The target is a PadR N-terminal domain-containing transcription regulator from Oxalobacteraceae.

Target sequence: MIVLALIEIAPRHGYEVIKAIEERCGGAYAPSPGAIYPTLTLLEEQDLVSSEESAATGGKKRYSITEAGRSYLANNRAQVDGVLARLDLLARVQAKHSLPERVTQAMHTLKHALLLRKGSWTTAEAERVSAILEQAAHHIVDEI

Starting binder sequence: HLSVFDRAVNLYESVEGYPGNGSKGEYLRFMKSAKEYADRLREEAKFLKDPEEARLVNLIADVAFV

Folding the sequences together gives this model.
Amino acid sequence: MIVLALIEIAPRHGYEVIKAIEERCGGAYAPSPGAIYPTLTLLEEQDLVSSEESAATGGKKRYSITEAGRSYLANNRAQVDGVLARLDLLARVQAKHSLPERVTQAMHTLKHALLLRKGSWTTAEAERVSAILEQAAHHIVDEI
Amino acid sequence: HLSVFDRAVNLYESVEGYPGNGSKGEYLRFMKSAKEYADRLREEAKFLKDPEEARLVNLIADVAFV
């Protein structure tokens, strides 16, 4: 499913599929060639992709999606989006893992303050707290 | 029927999406249950045949509460 979706975005060599998966999940995961190349062979046997070899590619196959492959993804769009969303989740997980512990501690403290605060969420309180958080985000991104 | 990895993703999404409009007691009970579930996922990961799946499960569990 993922392999076919990445080839729909652009034609790819097998090693580029591996790199695209790794890049999409922020480096949390890179599939082995032993998992990817059999999947590409299966997709080609099912006529969902086609391959081309050329001297320009050093004899390596470049896979392109077929009309049948596009139809397969269209008929399974919810599953495709779900699997891609899981790679995006892994990218967020990896980013959290890479945060310095002091930053992680500060985020934990902030989350607890929001969730354990006394009182109800009035419109005015929501506006006040939202402004604080948005300003902090701007300072983090724009800080030199 | 869900894999250990799928359950780890579901745990992460449940914690990330916790609505925060409940009582403090509801929040604390949810977090205690979620942390116990994360520990069970770490234990199940020890018996996975795929070491990469086990690593990813532990990675997700380690940062779910950050």
């Amino acid at each position: 499913m993922i392999v076919l979706a990445l080839i729909e975005i652009a034609p790819r060599h097998g090693y580029e599929v591996i790199k695209a998966i790794e890049e999409r999940c922020g480096g949390a995961y890179a599939p082995s060639p032993g998992a990817i190349y059999p999947t590409l062979t299966l997709l080609e046997e099912q006529d969902l992709v086609s391959s081309e070899e050329s001297a320009a590619t050093g004899g390596k196959k470049r896979y392109s999606i077929t009309e049948a492959g596009r139809s397969y993804l269209a008929n399974n769009r919810a599953q495709v989006d779900g699997v891609l969303a899981r790679l995006d989740l892994l990218a967020r997980v990896q980013a959290k893992h890479s945060l310095p512990e002091r930053v992680t501690q500060a985020m934990h403290t902030l989350k607890h303050a929001l969730l354990l605060r006394k009182g109800s969420w009035t419109t005015a309180e929501a506006e006040r707290v939202s402004a604080i958080l948005e300003q902090a985000a701007h300072h983090i991104v724009d800080e030199i | 029927h869900l894999s250990v990895f799928d359950r780890a993703v579901n745990l992460y999404e449940s914690v990330e999406g916790y609505p925060g409009n409940g009582s403090k007691g509801e929040y604390l009970r949810f977090m205690k249950s979620a942390k116990e579930y994360a520990d069970r996922l770490r234990e199940e990961a020890k018996f996975l045949k795929d070491p990469e799946e086990a690593r990813l499960v532990n990675l997700i569990a380690d940062v779910a509460f950050v």

All structures and binding changes here are computed predictions, and none has been confirmed by measurement.

## Trial 1: Phe5

Arginine goes in place of the binder's Phe5, which sits in helix 1 against the target's Leu90. Relative to the starting design, the swap is predicted to strongly disfavor complex formation. No reliable bound arrangement emerges. A charged side chain is probably a poor cover for leucine, and the target's nearby Arg86 may repel it.

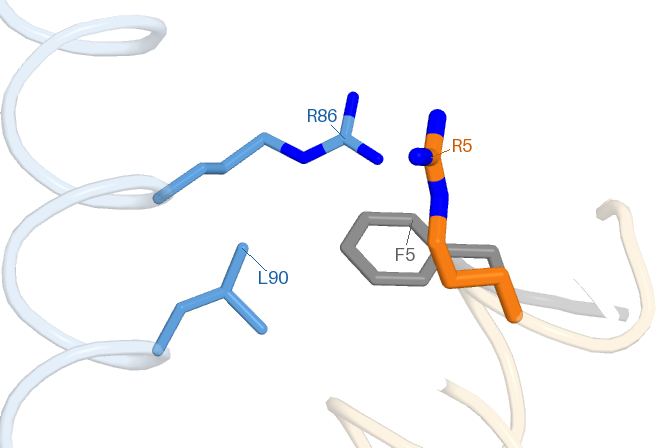
Arginine in place of Phe5, near the target's Arg86 and Leu90, with the old side chain gray, the new one orange and target residues blue. The close-ups each come from a single predicted structure, whose polar contacts are dashed; the discussion ignores those that don't recur across predictions.

## Trial 2: Val9

One helical turn along, aspartate goes in place of the binder's Val9, which grazes the target's Arg86 and Leu89. This swap is predicted to loosen binding greatly, and the complex cannot be modelled with confidence. Even with an arginine nearby, pulling a carboxylate out of water to sit beside leucine is likely costly.

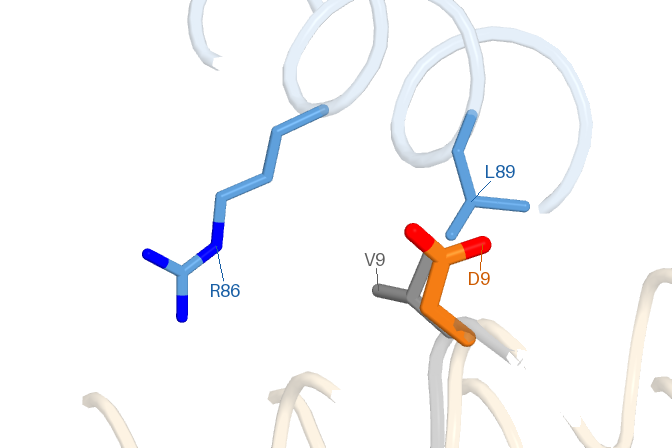
Aspartate in place of Val9, near the target's Arg86 and Leu89.

## Trial 3: Val66

Glutamine goes in place of Val66, the binder's last residue. The valine rests on the target's Lys96 and Thr104, and its backbone hydrogen-bonds to Lys96 and Lys111. Predicted binding after the swap is stronger, and this becomes the working design. Gln66 keeps the Thr104 and Lys111 contacts but loses Lys96, so the contacts do not explain the gain. A polar residue may simply suit these polar surroundings.

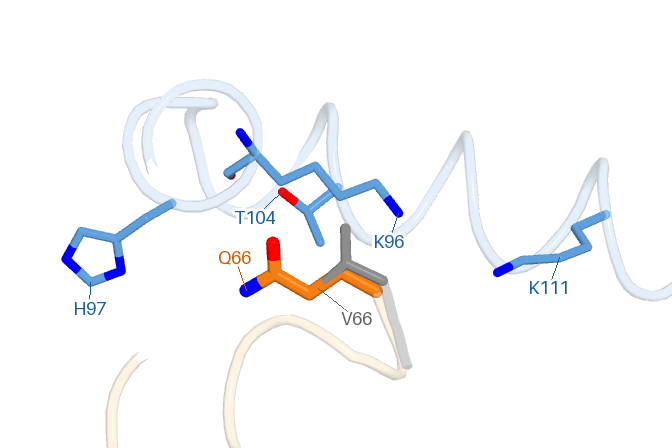
Glutamine in place of Val66, with the target's Lys96, His97, Thr104 and Lys111.

## Trial 4: Glu16 and Gly20

The binder takes arginine in place of Glu16 and phenylalanine in place of Gly20. Glu16, in helix 1, forms a salt bridge with the target's Arg92, while Gly20, in a loop, brushes the target's Leu115. Relative to the working design, the pair is predicted to disfavor the complex heavily. No dependable docking results. Arg16 would face a like charge, and the loop may need glycine's flexibility, but the two effects cannot be separated.

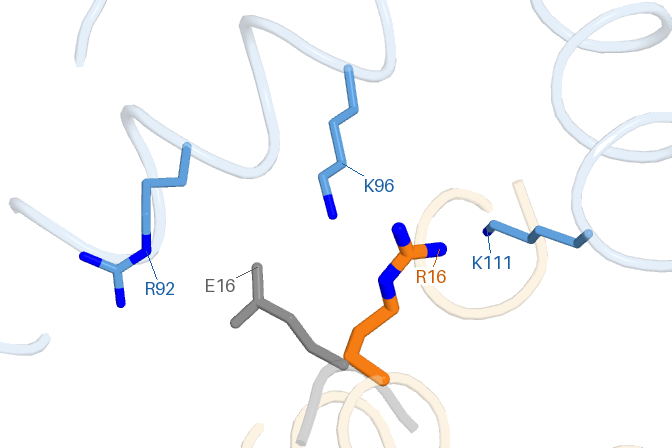
Arginine in place of Glu16, with the target's Arg92, Lys96 and Lys111.

## Trial 5: Gln66

Aspartate goes in place of the binder's Gln66, which touches the target's Thr104 and bonds through its backbone to Lys111. Built into the working design, the swap is predicted to leave binding about as it was, and it is not kept. Asp66 stays on Thr104 and trades the Lys111 bond for one to the target's His108, which the backbone of the binder's Phe65 also reaches. The tail seems able to exchange polar partners at little cost.

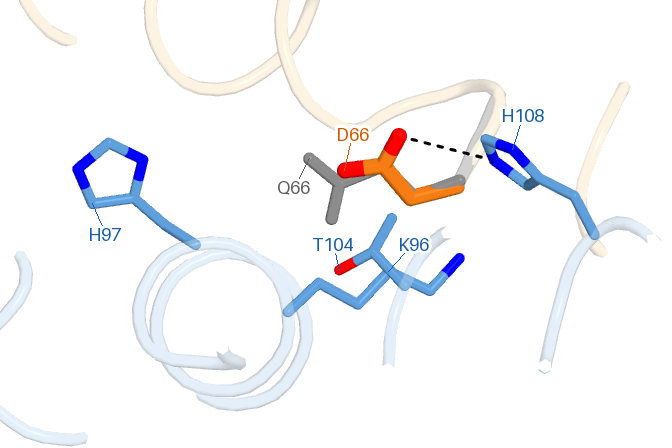
Aspartate in place of Gln66, with the target's Lys96, His97, Thr104 and His108.

## Trial 6: Lys24

In helix 2, arginine goes in place of the binder's Lys24, which leans on the target's Leu116. Predicted binding is about the same, so lysine stays. Arg24 touches Leu116 only lightly. Both side chains are long and positive, which may be why the exchange matters little.

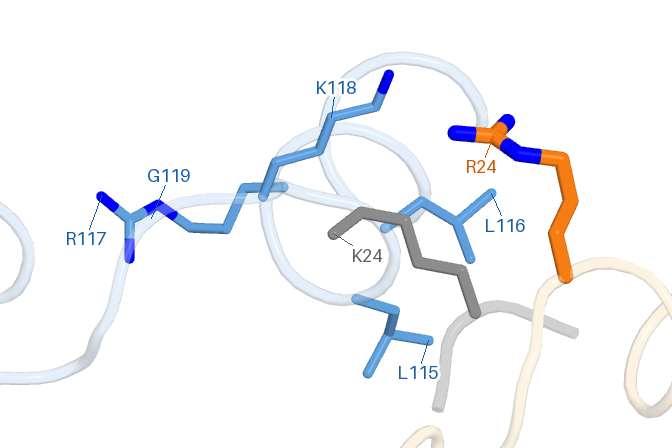
Arginine in place of Lys24, beside the target's stretch from Leu115 to Gly119.

## Trial 7: Glu16 and Ile60

The binder takes arginine in place of Glu16, the partner of the target's Arg92, and phenylalanine in place of Ile60, which lies in helix 3 against the target's Leu90 and Val93. Together they are predicted to strongly disfavor complex formation. The binder's placement becomes uncertain. The charge reversal is a suspect, being shared with trial 4, but it is never tested alone, and a ring at position 60 could also crowd the interface.

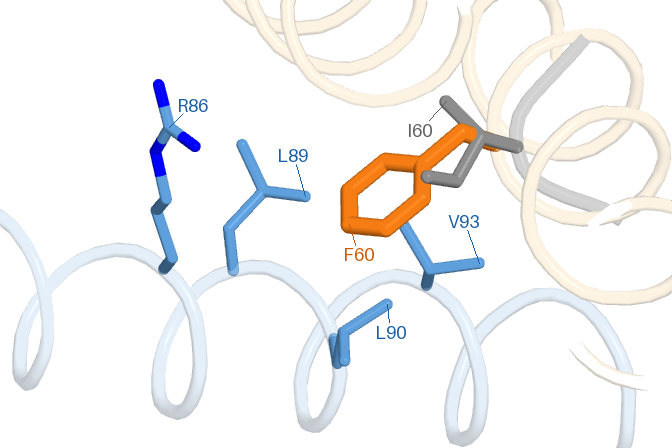
Phenylalanine in place of Ile60, laid onto the earlier design's pose, with the target's Arg86, Leu89, Leu90 and Val93.

## Trial 8: Leu59

Histidine goes in place of the binder's Leu59, a helix 3 residue nestled against the target's Val93 and His97. The swap is predicted to loosen binding sharply, leaving no trustworthy model of the complex. Histidine's ring nitrogens need hydrogen-bond partners, which a valine surface cannot supply, so polarity is a plausible cause.

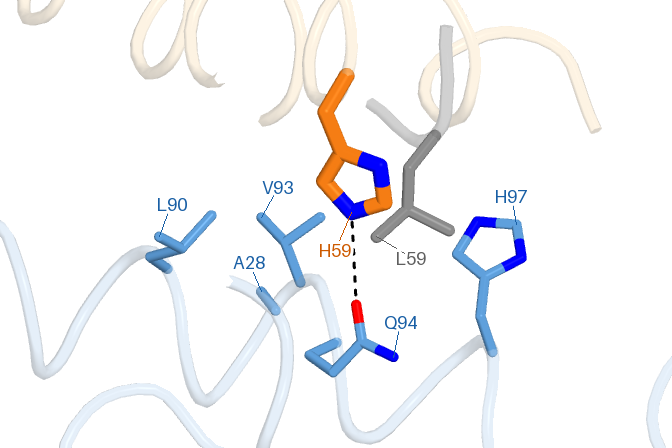
Histidine in place of Leu59, with the target's Ala28, Leu90, Val93, Gln94 and His97.

## Trial 9: Arg55

Tyrosine goes in place of the binder's Arg55, which reaches from helix 3 to hydrogen-bond with the backbone of the target's Ala28. Predicted binding is weaker, and arginine stays. Tyr55 only skims the target's Ala28 and Gln94. The binder's Leu56 gains contact with the target's Leu90, but that apparently does not repay the lost hydrogen bond.

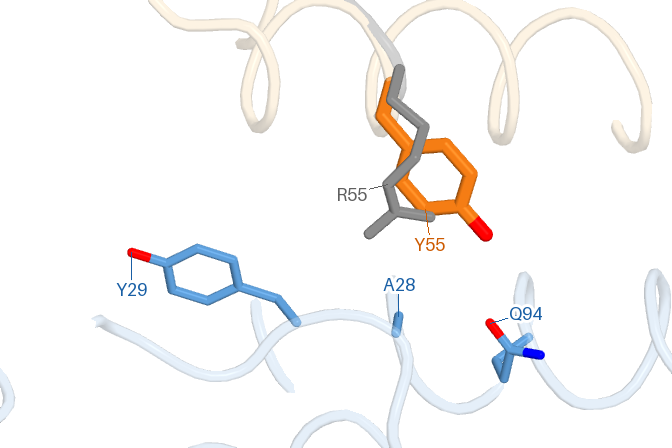
Tyrosine in place of Arg55, with the target's Ala28, Tyr29 and Gln94.

## Trial 10: Leu59

Glutamate goes in place of the binder's Leu59, against the target's Val93 and His97. Relative to the working design, this is predicted to strongly disfavor the complex. No convincing bound structure appears. Glutamate suits helices, so the likelier problem is burying its charge against Val93.

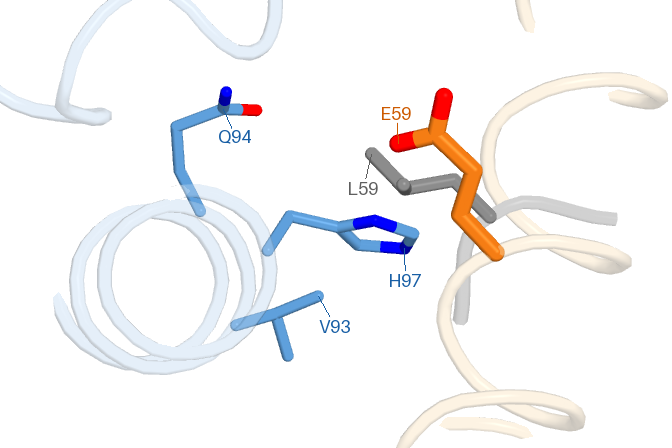
Glutamate in place of Leu59, with the target's Val93, Gln94 and His97.

## Trial 11: Leu59

Proline goes in place of the binder's Leu59, at the same contact with the target's Val93 and His97. The swap is predicted to loosen binding greatly, and the binder finds no well-defined seat. Proline lacks the backbone amide hydrogen a helix relies on, so it probably distorts helix 3 as well as giving up leucine's reach.

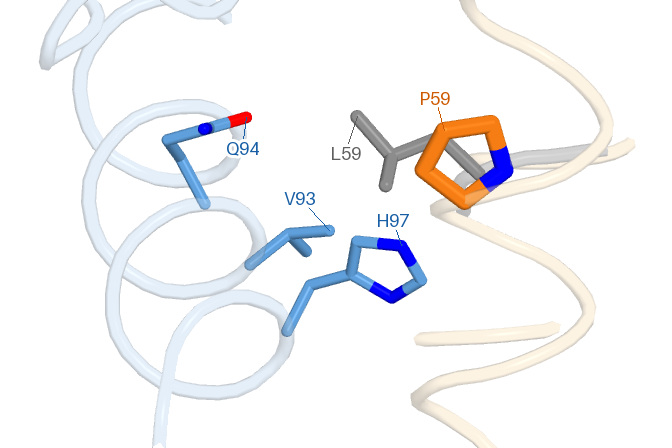
Proline in place of Leu59, with the target's Val93, Gln94 and His97.

## Trial 12: Val63

Threonine goes in place of the binder's Val63, which meets the target's Val93, Lys96 and His97 near the end of helix 3. Predicted binding is stronger, and the swap joins Gln66 in the working design. Thr63 keeps all three contacts. The target's Lys96 now hydrogen-bonds to the backbone of the binder's Thr63, Ala64 and Gln66, and also rests against Gln66. Threonine has nearly valine's shape, so it may preserve the fit while helping the helix end settle around the lysine. The new bonds come from the backbone, so any role for the hydroxyl seems indirect.

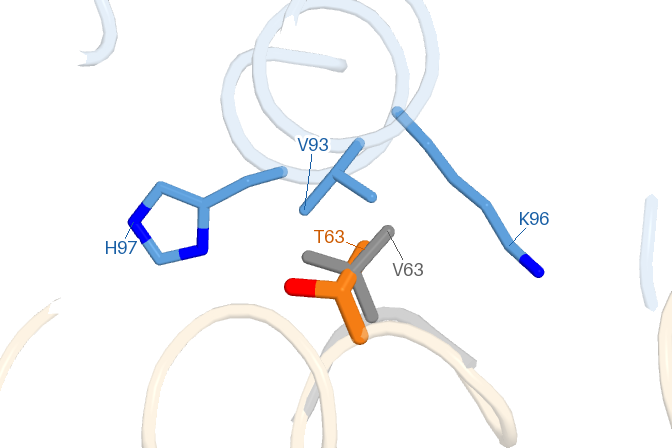
Threonine in place of Val63, with the target's Val93, Lys96 and His97.

## Trial 13: Leu56

Tyrosine goes in place of the binder's Leu56, which lies in helix 3 against the target's loop residues Ala28 and Tyr29. The swap is predicted to disfavor complex formation by a wide margin and is dropped. Tyr56 still touches Tyr29 but loses Ala28, and the binder's Glu52 loses its own contact with Tyr29. The larger ring probably disturbs the fit against this loop.

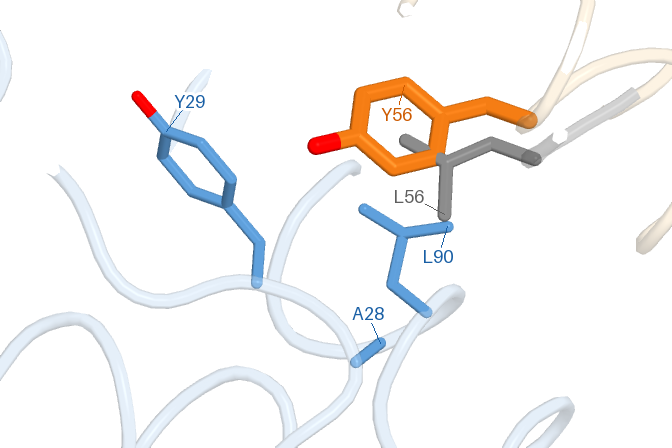
Tyrosine in place of Leu56, with the target's Ala28, Tyr29 and Leu90.

## Trial 14: Pro19

Valine goes in place of the binder's Pro19, a loop residue with no consistent target contact. Built into the working design, it is predicted to leave binding roughly unchanged, so proline stays. Val19 brushes the target's Leu115, the backbone of the binder's Val15 bonds to the target's Lys111, and Gln66 picks up the target's His97. Extra contacts at the edges evidently need not improve a design.

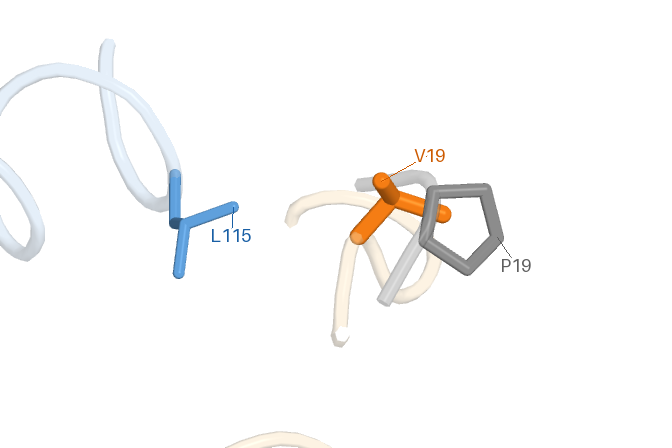
Valine in place of Pro19, near the target's Leu115.

## Trial 15: Val9 and Leu59

The binder takes alanine in place of Val9, which by now rests on the target's Leu89, and phenylalanine in place of Leu59, which contacts the target's Val93 and His97. Predicted binding is stronger, and both swaps enter the working design.

Ala9 retains Leu89, while Phe59 keeps both partners and adds the target's Gln94. The binder's Glu13 takes over the Arg92 salt bridge from Glu16, and Glu16 and Tyr12 settle against the target's Lys96. The binder's Tyr27 loses contact with the target's Leu116, and Gln66 no longer rests on Lys96. Phenylalanine offers a broad nonpolar face, unlike histidine or glutamate, and alanine may let helix 1 adjust, but neither swap can be credited alone.

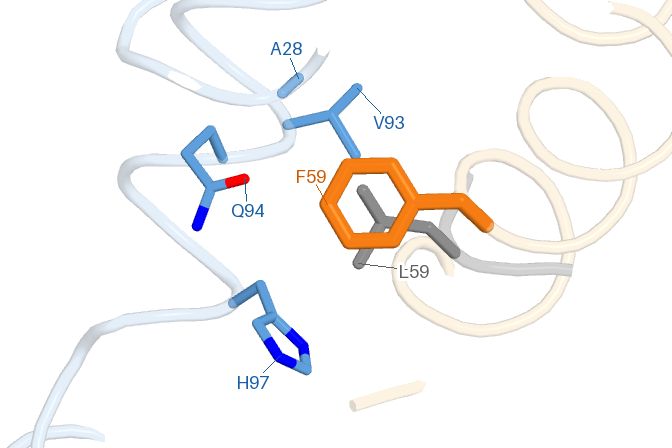
Phenylalanine in place of Leu59, with the target's Ala28, Val93, Gln94 and His97.

## Trial 16: Arg55 and Thr63

The binder takes isoleucine in place of Arg55, which bonds to the backbone of the target's Ala28, and tryptophan in place of Thr63, which fits among the target's Val93, Lys96 and His97. Relative to the working design, the pair is predicted to strongly disfavor the complex. No credible binding mode remains. Isoleucine's side chain cannot make arginine's hydrogen bond, and tryptophan may be too large for threonine's site; either or both could be responsible.

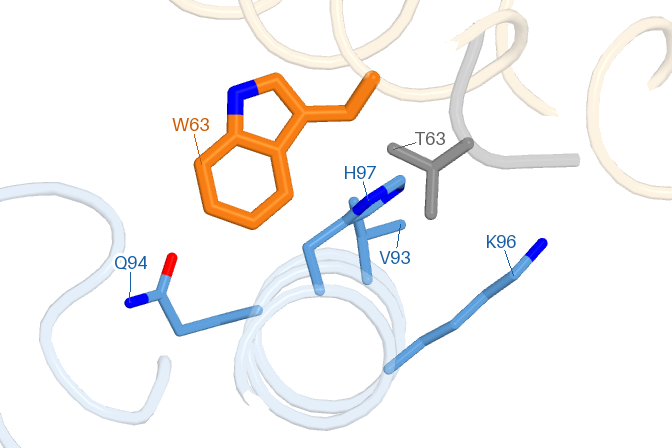
Tryptophan in place of Thr63, with the target's Val93, Gln94, Lys96 and His97.

## Trial 17: Lys24

Arginine again goes in place of the binder's Lys24, still against the target's Leu116. The swap is predicted to preserve binding and is not kept. This time Arg24 lies fully against Leu116, suggesting that the closeness of this contact matters little.

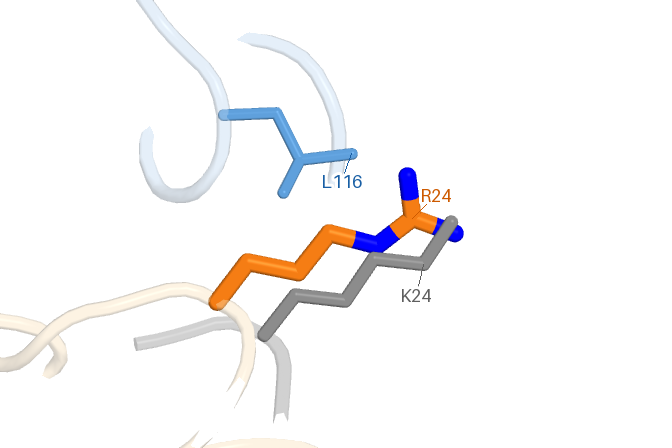
Arginine in place of Lys24, beside the target's Leu116.

## What this target wants

The best design overall comes from trial 15. It carries Ala9, Phe59, Thr63 and Gln66, and its predicted binding is far stronger than the starting design's.

Final binder sequence: HLSVFDRAANLYESVEGYPGNGSKGEYLRFMKSAKEYADRLREEAKFLKDPEEARLVNFIADTAFQ

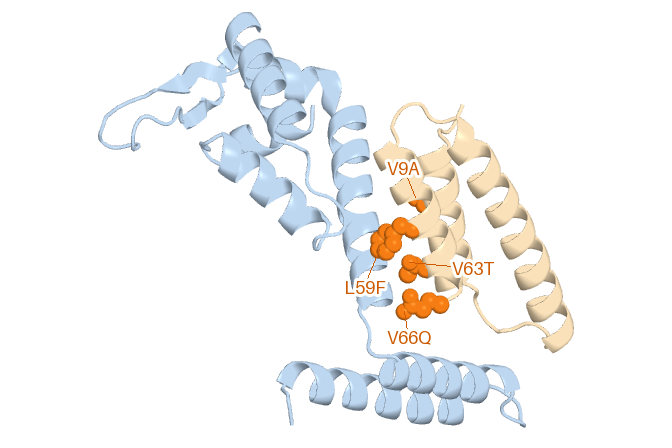
The whole final complex, with the target pale blue, the binder pale orange and the side chains that differ from the start as orange spheres.

The predictions favor a nonpolar core from binder helices 1 and 3, laid over the target's Leu89, Leu90 and Val93. On the binder, that means phenylalanine at 5, a small nonpolar residue at 9, leucine at 56, and leucine or, alongside Ala9, phenylalanine at 59. Tyr12 and Ile60 complete this surface, though neither is varied alone.

Around the core, the modelled interface pairs the binder's Asp6, Glu13 and Glu16 with the target's Arg86, Arg92 and Lys96, and Arg55 with the backbone of the target's Ala28. The predictions favor threonine at binder position 63 and a polar residue at 66, where the chain end gathers around the target's Lys96. Binder positions 19 and 24 tolerate the swaps tried.

The predictions argue against arginine at binder position 5, aspartate at 9, histidine, glutamate or proline at 59, and tyrosine at 55 or 56. Arginine at 16, phenylalanine at 20 or 60, isoleucine at 55 and tryptophan at 63 also call for caution, although each fares poorly only as part of a pair.